Mutating an antibody Fv against a TrfB repressor protein

The target is a TrfB transcriptional repressor protein domain-containing protein from Gammaproteobacteria.

Target sequence: MNEEYIRALVTLTRSTSEPTLCAVIEHVCYGESQEKAALKHGVKQEAVARLTTRIKKLDAQVTEISKLKK

Starting Fv, with each chain numbered sequentially: VH: EVQLVQSGGGLVKPGGSLRLSCAASGIIFLVSDMSWVRQAPGKGLEWVSVIYSTGQIYYADSVKGRFTISRDNSKNTLYLQMNSLRAEDTAVYYCARLKFRKTGTMALDYWGQGTLVTVSS VL: DIQMTQSPSSLSASVGDRVTITCRASQSIGNYLNWYQQKPGKAPKLLIYAASRLESGVPSRFSGSGSETEFTLTISSLHPDDFATYYCQQTYTYSSFTFGQGTKVEIK

Predicted complex (target, then binder):
């Protein structure tokens, strides 16, 4: 999953903090640990883990919904 | 090729209002963070405002309560609504893209051509 | 708020000279420091991000160093195209992006 796709998925949600999103991008896209990424961006590791899980769920949902488009 | 094309400048009296526009092409605007930076004649650069793709917004203290940044993702356009203008708001206004880098840092990598705003009696 | 102070405010130099510009932050900002070049009548151009990383297309005679509170932009051998004003900028927070006051590099 690349950064632009993750940012696009997040636009389908009601609110996301920019620091948490940046930490998730470093974790998912650039191989940084959740703990180090959270520390670097001034957020809790739990917030990074929660958003990572939500992004993976959104990706799975978008994948299934895309099968219904013509 | 990336282009940020600005419009909406001009001469306005103190207390007046003006809206600046910045039309983007060659980038995926939906996921782009955007900023305004101004430069008074003969002076240095001053950051004005940022709007993130998440919808979060921040302003420099000198413009809070008077300026409103906004975006229209369907038109790939960034706006700056300027109200209660003062002589010290006279400047060239630049729009720019704020890019998140692999270093985990941000930088203004693409800039518009600039729009002059003159606030004078 | 984080204040950025550049020195010198201006300098005169000849083609081929080594030029050094300093930027100081009022608090530690890690490597959250960018350098920009601006020529009269033109928009600024990004040169260096993350204190030391060269932007694509920028000549290798430009380099950046420093961290925390003290940062340096170096031009190893000045070219005619390098006569311009240079700005540092901090991006340490998500809510404020202050610039230094600028350093004008003029022909001697």
């Amino acid at each position: 999953m690349n950064e632009e796709y993750i940012r696009a998925l997040v636009t389908l949600t009601r609110s996301t903090s920019e620091p948490t999103l940046c930490a998730v991008i470093e974790h998912v896209c650039y191989g940084e640990s959740q703990e180090k990424a959270a520390l670097k961006h001034g957020v809790k590791q739990e917030a990074v883990a929660r958003l990572t899980t939500r992004i993976k769920k959104l990706d799975a949902q978008v994948t299934e919904i895309s099968k219904l488009k013509k | 090729e990336v282009q940020l094309v600005q419009s909406g400048g001009g001469l306005v009296k103190p207390g007046g209002s003006l809206r600046l526009s910045c039309a983007a092409s060659g980038i995926i605007f939906l996921v782009s963070d955007m900023s305004w930076v101004r430069q008074a004649p003969g002076k240095g650069l001053e950051w004005v405002s940022v709007i993130y793709s998440t919808g979060q917004i921040y302003y420099a203290d000198s413009v809070k309560g008077r300026f409103t940044i906004s975006r229209d993702n369907s038109k790939n356009t960034l706006y700056l609504q300027m109200n209660s203008l003062r002589a010290e708001d006279t400047a060239v206004y630049y729009c720019a893209r704020l890019k998140f880098r692999k270093t985990g840092t941000m930088a203004l990598d693409y800039w518009g051509q600039g729009t002059l705003v003159t606030v004078s009696s | 708020d984080i204040q950025m102070t550049q020195s010198p405010s201006s300098l005169s130099a000849s083609v081929g000279d080594r030029v050094t510009i300093t930027c100081r932050a009022s608090q530690s900002i890690g490597n959250y420091l960018n350098w920009y070049q601006q020529k009269p009548g033109k928009a600024p151009k990004l040169l260096i991000y993350a204190a030391s990383r060269l932007e694509s297309g920028v000549p290798s005679r430009f380099s950046g160093s420093g961290s925390e509170t003290e940062f340096t932009l170096t031009i190893s051998s000045l070219h005619p195209d390098d006569f311009a004003t240079y700005y540092c900028q901090q991006t340490y927070t998500y809510s404020s992006f202050t610039f230094g006051q600028g350093t004008k590099v003029e022909i001697k």

All structures and outcomes here are computed predictions, and none has been tested at the bench.

Round 1 combines heavy Y52H, Q56L and M106F, and scores above the starting design. Heavy F106 rests against target C22, where the methionine had no lasting contact. Heavy H52 lies against target E18 as the tyrosine did, while heavy L56 still touches E18 but gives up target S17 and a hydrogen bond to the E18 backbone. The new aromatic contact may outweigh those losses, though the effects cannot be separated. All three mutations carry forward.

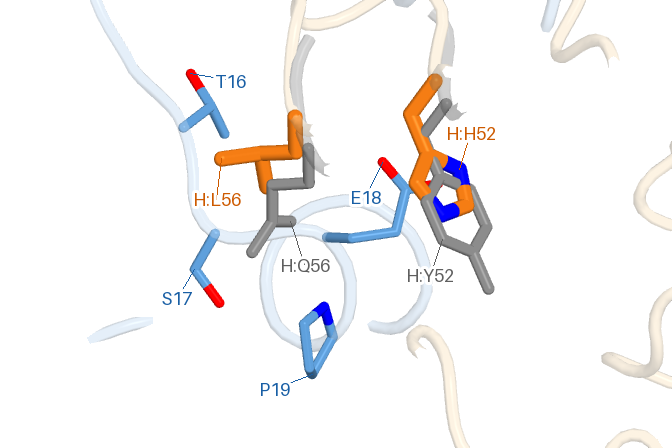
Heavy Q56L and Y52H beside target T16 to P19, with old side chains gray, new ones orange and target residues blue. Only one of the repeated predictions is pictured each time, with dashes for its possible hydrogen bonds; the text follows the consensus of the predictions, so the two can differ.

Round 2 tries heavy V31I and K102P with light Y32D, and comes out far behind the running best in the prediction. Heavy V31 had nestled against target E4, R7 and A8, heavy K102 lay on target Y30, and light Y32 grazed target K40 and H41. The variant cannot be placed reliably, so there are no new contacts to explain the drop.

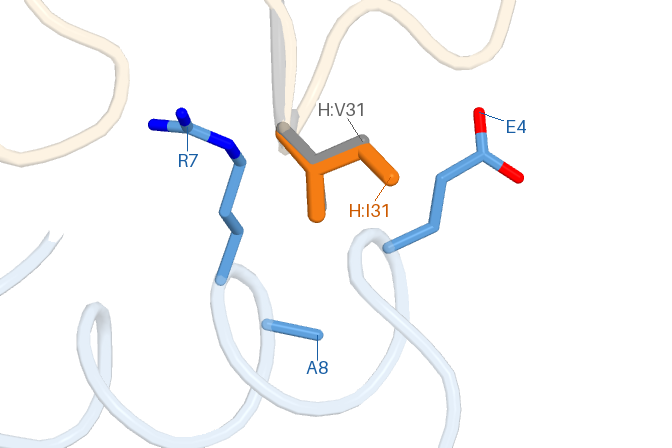
Heavy V31I, laid onto the earlier design's pose, near target E4, R7 and A8.

In round 3, heavy T54A and the reversion L56Q make the modelled interaction stronger. Heavy T54 had hydrogen-bonded to target E18; the alanine instead pairs backbone to backbone with target T16. Heavy Q56 recovers target S17 and the bond to the E18 backbone, which leucine's side chain cannot make. Elsewhere, heavy F106 gains target E18, heavy D33 loses its salt bridge to target R7, and heavy F100 leaves target E3. Satisfying the backbone around this target loop plausibly helps, and both mutations are kept.

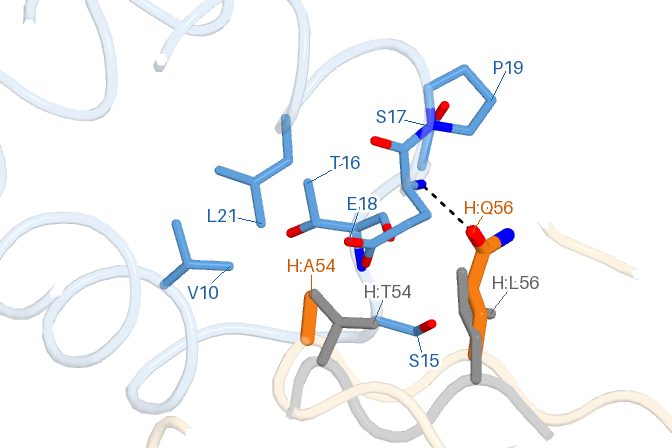
Heavy T54A and L56Q along target S15 to P19.

Round 4 brings heavy H52Y with light G30S and S95D, and predicted binding is stronger. The restored tyrosine sits on target E18 just as histidine did, and neither light position holds a contact before or after. Heavy D33 regains its salt bridge to target R7, while light Y94 slips off target C22. The contacts do not reveal which mutation matters. This variant becomes the running best.

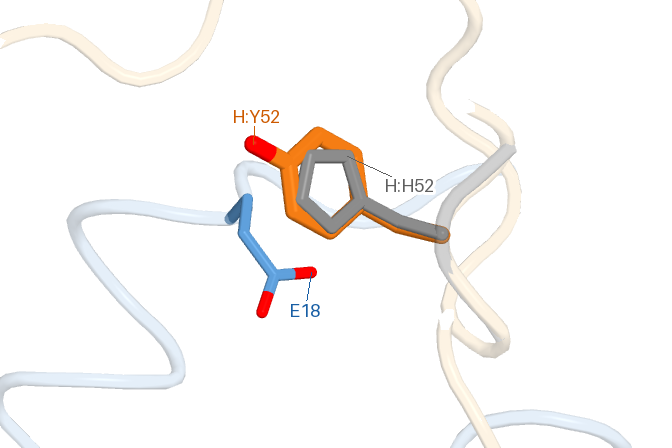
Heavy H52Y against target E18.

Round 5 pairs heavy A54T with F106Y and scores far below the running best. The threonine trades the backbone bond with target T16 for a hydrogen bond to target E18, and heavy Q56 shifts its packing from T16 to E18. Heavy Y106 stays on target C22 and adds hydrogen bonds to target R7 and E18. Those charged side chains can already be well satisfied by water, so the new bonds may not repay the loosened hold on the loop.

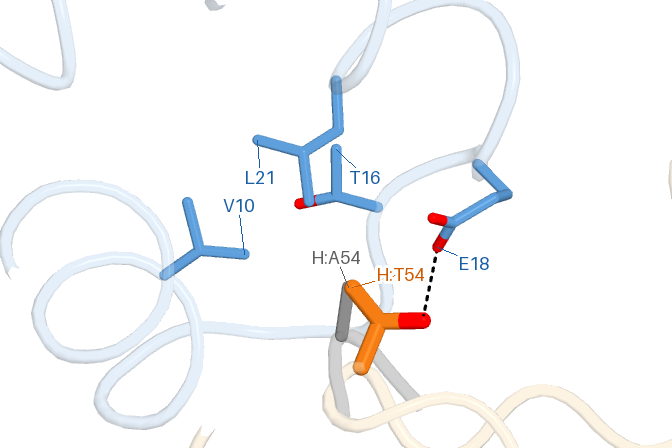
Heavy A54T among target V10, T16, E18 and L21.

With heavy L30G and Q56K in round 6, the modelled interaction gets much weaker. Glycine has no side chain to replace the leucine's packing against target T11. Heavy K56 only brushes target S15 to S17, where glutamine lay against T16 and S17 and bonded to the E18 backbone. Lysine lacks the amide's ability both to donate and to accept hydrogen bonds, but either mutation could be responsible.

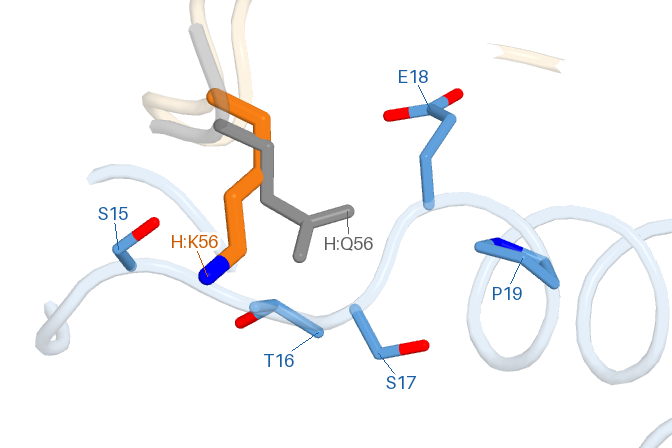
Heavy Q56K beside target S15 to P19.

Round 7, heavy Y52R with light Y94G, falls far behind in the prediction. Heavy R52 keeps the packing against target E18 and adds a salt bridge. Light G94, however, abandons target E18 and P19 and the hydrogen bond to target H41. Heavy A54 also loses its bond to target T16, and heavy Q56 exchanges its loop packing for a bond to the T16 backbone. A complementary charge apparently cannot make up for all this.

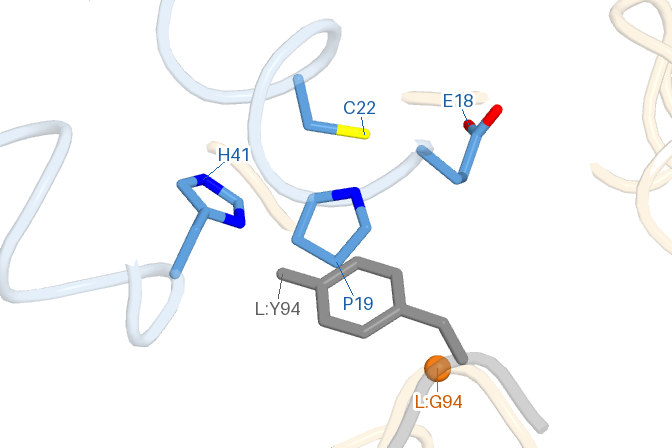
Light Y94G facing target E18, P19, C22 and H41.

Round 8 introduces heavy S53Y and Q56V with light Y32R, and predicted binding is much weaker. Two marginal positions become engaged: heavy Y53 reaches target R7, T11 and L21 and bonds to the R7 backbone, and light R32 bonds to the backbone of target K40. Yet heavy V56 loses its footing, heavy A54 releases target T16, and heavy L30 leaves target T11. The bulky ring may gain its contacts by displacing its neighbours.

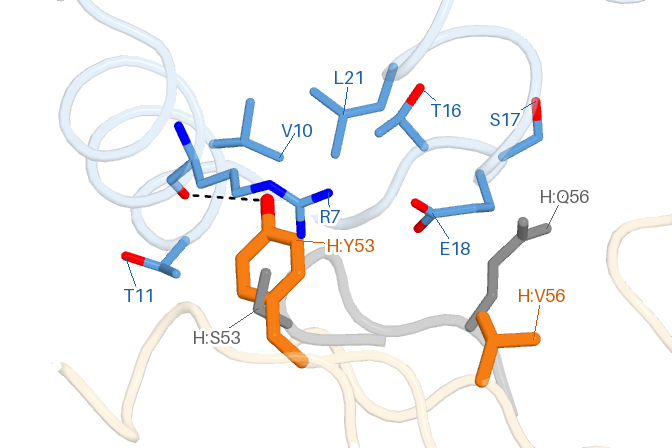
Heavy S53Y and Q56V near target R7, T11, T16, E18 and L21.

In round 9, heavy A54L and Q56E with light Y32D score far below the running best. Heavy L54 packs against target V10, T16 and L21, but without alanine's backbone bond. Heavy E56 retains the bond to the target E18 backbone while losing the loop packing and placing a negative charge near that glutamate, which is probably unfavorable. Light D32 loses a faint contact with target K40.

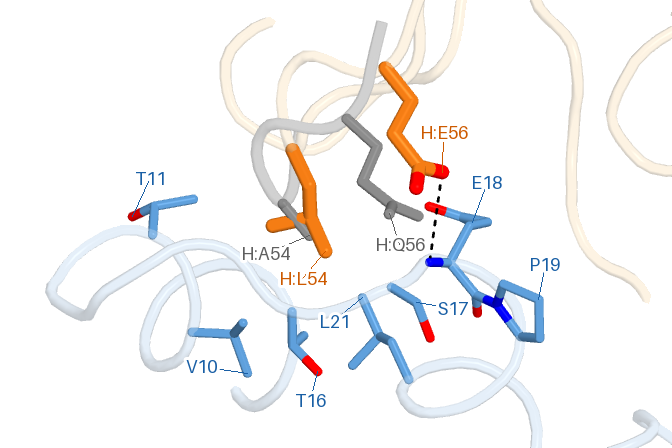
Heavy A54L and Q56E near target V10, T16, E18 and L21.

Round 10 tests heavy L30I and A54T with light Y92F, and the modelled interaction gets far weaker. Heavy I30 only skims target T11, where leucine packed, and light 92 has no stable contact with either ring. Heavy T54 touches target T16 but again bonds to target E18 in place of the T16 backbone, and heavy Q56 again leaves T16. The repeat of round 5's rearrangement casts suspicion on the threonine.

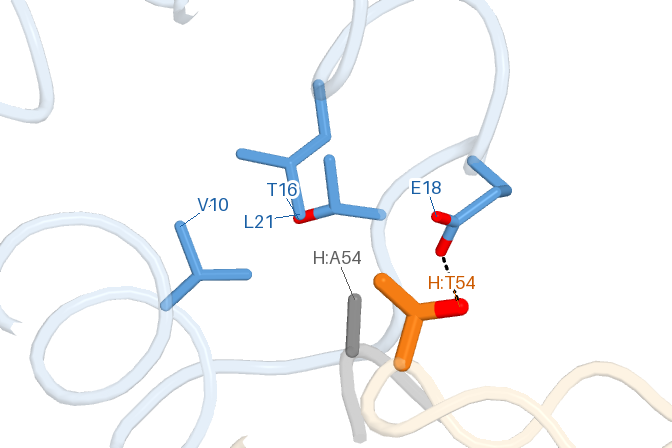
Heavy A54T with target V10, T16, E18 and L21.

Round 11 puts heavy L30I together with F106Y and comes out behind in the prediction. Isoleucine again loosens the contact with target T11, while heavy Y106 keeps target C22 and replaces packing on target E18 with a hydrogen bond. Each mutation appeared in a worse variant containing heavy A54T, which suggests that the threonine contributed to those larger drops, though it is never tested alone.

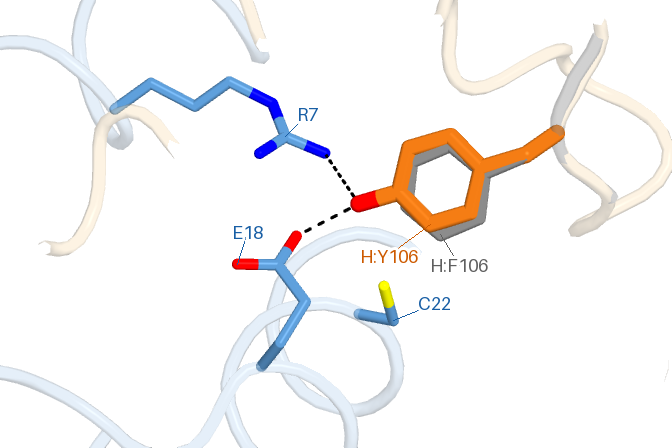
Heavy F106Y beside target R7, E18 and C22.

For heavy L30S, F100E and K102I in round 12, predicted binding is far weaker. Heavy F100 had covered target C22, I25, E26 and H41; the glutamate touches only target E3. A carboxylate seems ill suited to a partly nonpolar patch bordered by acids. Heavy S30 also nearly loses target T11, heavy T103 loses its backbone bond to target K40, and heavy F106 leaves target E18. Heavy I102 keeps target Y30 and adds E26 without rescuing the variant.

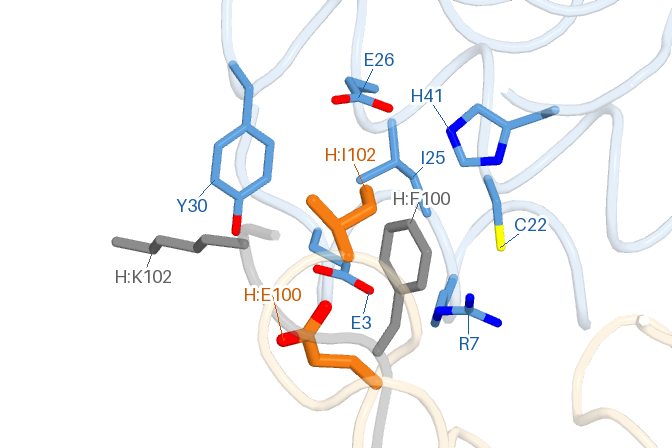
Heavy F100E and K102I near target E3, C22, I25, E26, Y30 and H41.

Round 13 combines heavy A54Q and F100Y with light D95K, and scores far below the running best. Heavy A54 had supplied the bond to target T16 and heavy F100 the packing around target I25, while light D95 had no regular partner. No dependable arrangement of the complex emerges, so the cause stays open.

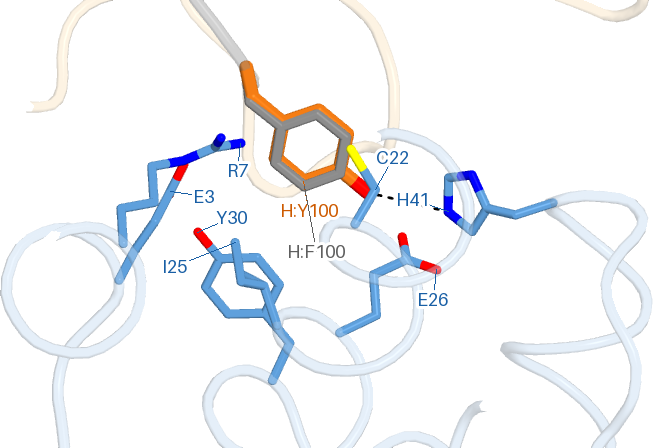
Heavy F100Y with target C22, I25, E26 and H41.

In round 14, heavy Q56V and F106W with light Y94L leave the design far behind in the prediction. All three original residues contacted target E18. Valine and leucine cannot make the side-chain hydrogen bonds of glutamine and tyrosine, and tryptophan needs more room than phenylalanine, but the variant's placement is too uncertain to confirm any of these explanations.

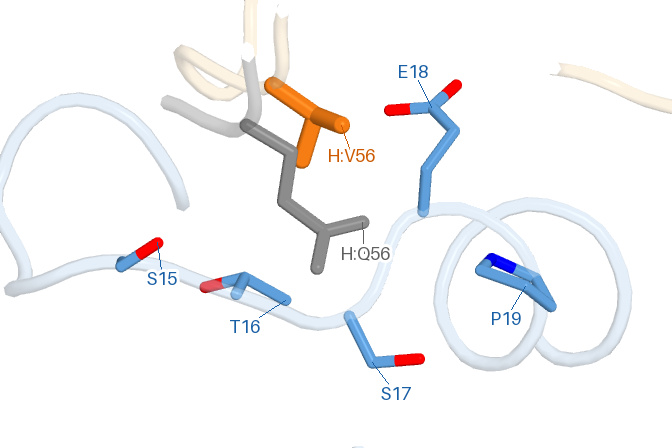
Heavy Q56V alongside target S15 to P19.

Round 15 makes heavy G55A, G104A and F106V, and the modelled interaction gets much weaker. The alanines settle against target S15 and K40 respectively, which the glycines only grazed. Heavy V106 no longer reaches target E18 or C22, and heavy F100 loses target E26. Removing the ring is a plausible cost, consistent with round 1, although replacing glycines could also strain the loops.

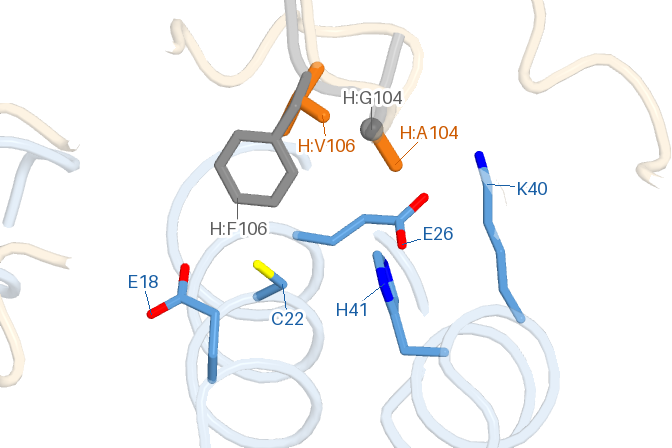
Heavy G104A and F106V near target E18, C22, E26, K40 and H41.

Round 16 tries heavy L30Y and R101K with light Y94D, and predicted binding is much weaker. Heavy L30 had rested on target T11, and heavy R101 scarcely met target Y30. Aspartate at light 94 would replace a ring lying against target E18 with a like charge, but the model finds no trustworthy pose, so repulsion is only a guess.

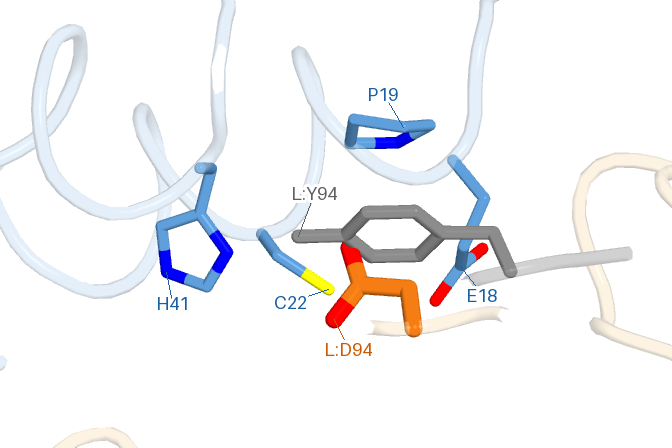
Light Y94D beside target E18, P19, C22 and H41.

The best design overall comes from round 4. It carries heavy T54A and M106F and light G30S and S95D, with heavy Y52 and Q56 back as they began. It scores far above the start, and its interface is predicted with moderate confidence.

Final sequence: VH: EVQLVQSGGGLVKPGGSLRLSCAASGIIFLVSDMSWVRQAPGKGLEWVSVIYSAGQIYYADSVKGRFTISRDNSKNTLYLQMNSLRAEDTAVYYCARLKFRKTGTFALDYWGQGTLVTVSS VL: DIQMTQSPSSLSASVGDRVTITCRASQSISNYLNWYQQKPGKAPKLLIYAASRLESGVPSRFSGSGSETEFTLTISSLHPDDFATYYCQQTYTYDSFTFGQGTKVEIK

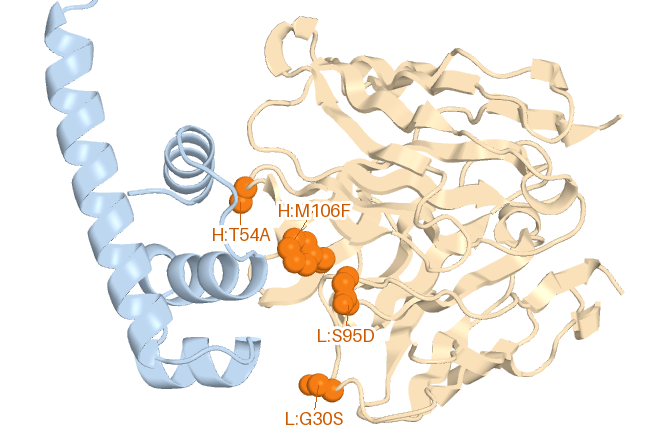
The whole final complex, with the target pale blue, the binder pale orange and side chains that differ from the start as orange spheres.

The predictions favor a binder that holds the backbone of target T16 to E18 and lays aromatic rings on the neighbouring helical surface. For the backbone, that means a small alanine at heavy 54 together with a neutral amide at heavy 56. The rings are heavy F100 over target C22, I25, E26 and H41, heavy F106 on target E18 and C22, heavy Y52 on target E18, and light Y94 on target E18 and P19 with a bond to H41. Around them, aliphatic heavy L30 and V31 cover the target helix from E4 to T11, acidic heavy D33 pairs with target R7, and heavy K102 and T103 meet target Y30 and K40.

The predictions disfavor variants that enlarge heavy 54, charge heavy 56, replace heavy L30, or remove the rings at heavy 100, heavy 106 or light 94. Variants with tyrosine in place of either phenylalanine also fall behind. Because mutations always come in groups, these preferences are inferences, but an added hydrogen bond or salt bridge repeatedly fails to improve the prediction when established packing and backbone contacts are lost with it.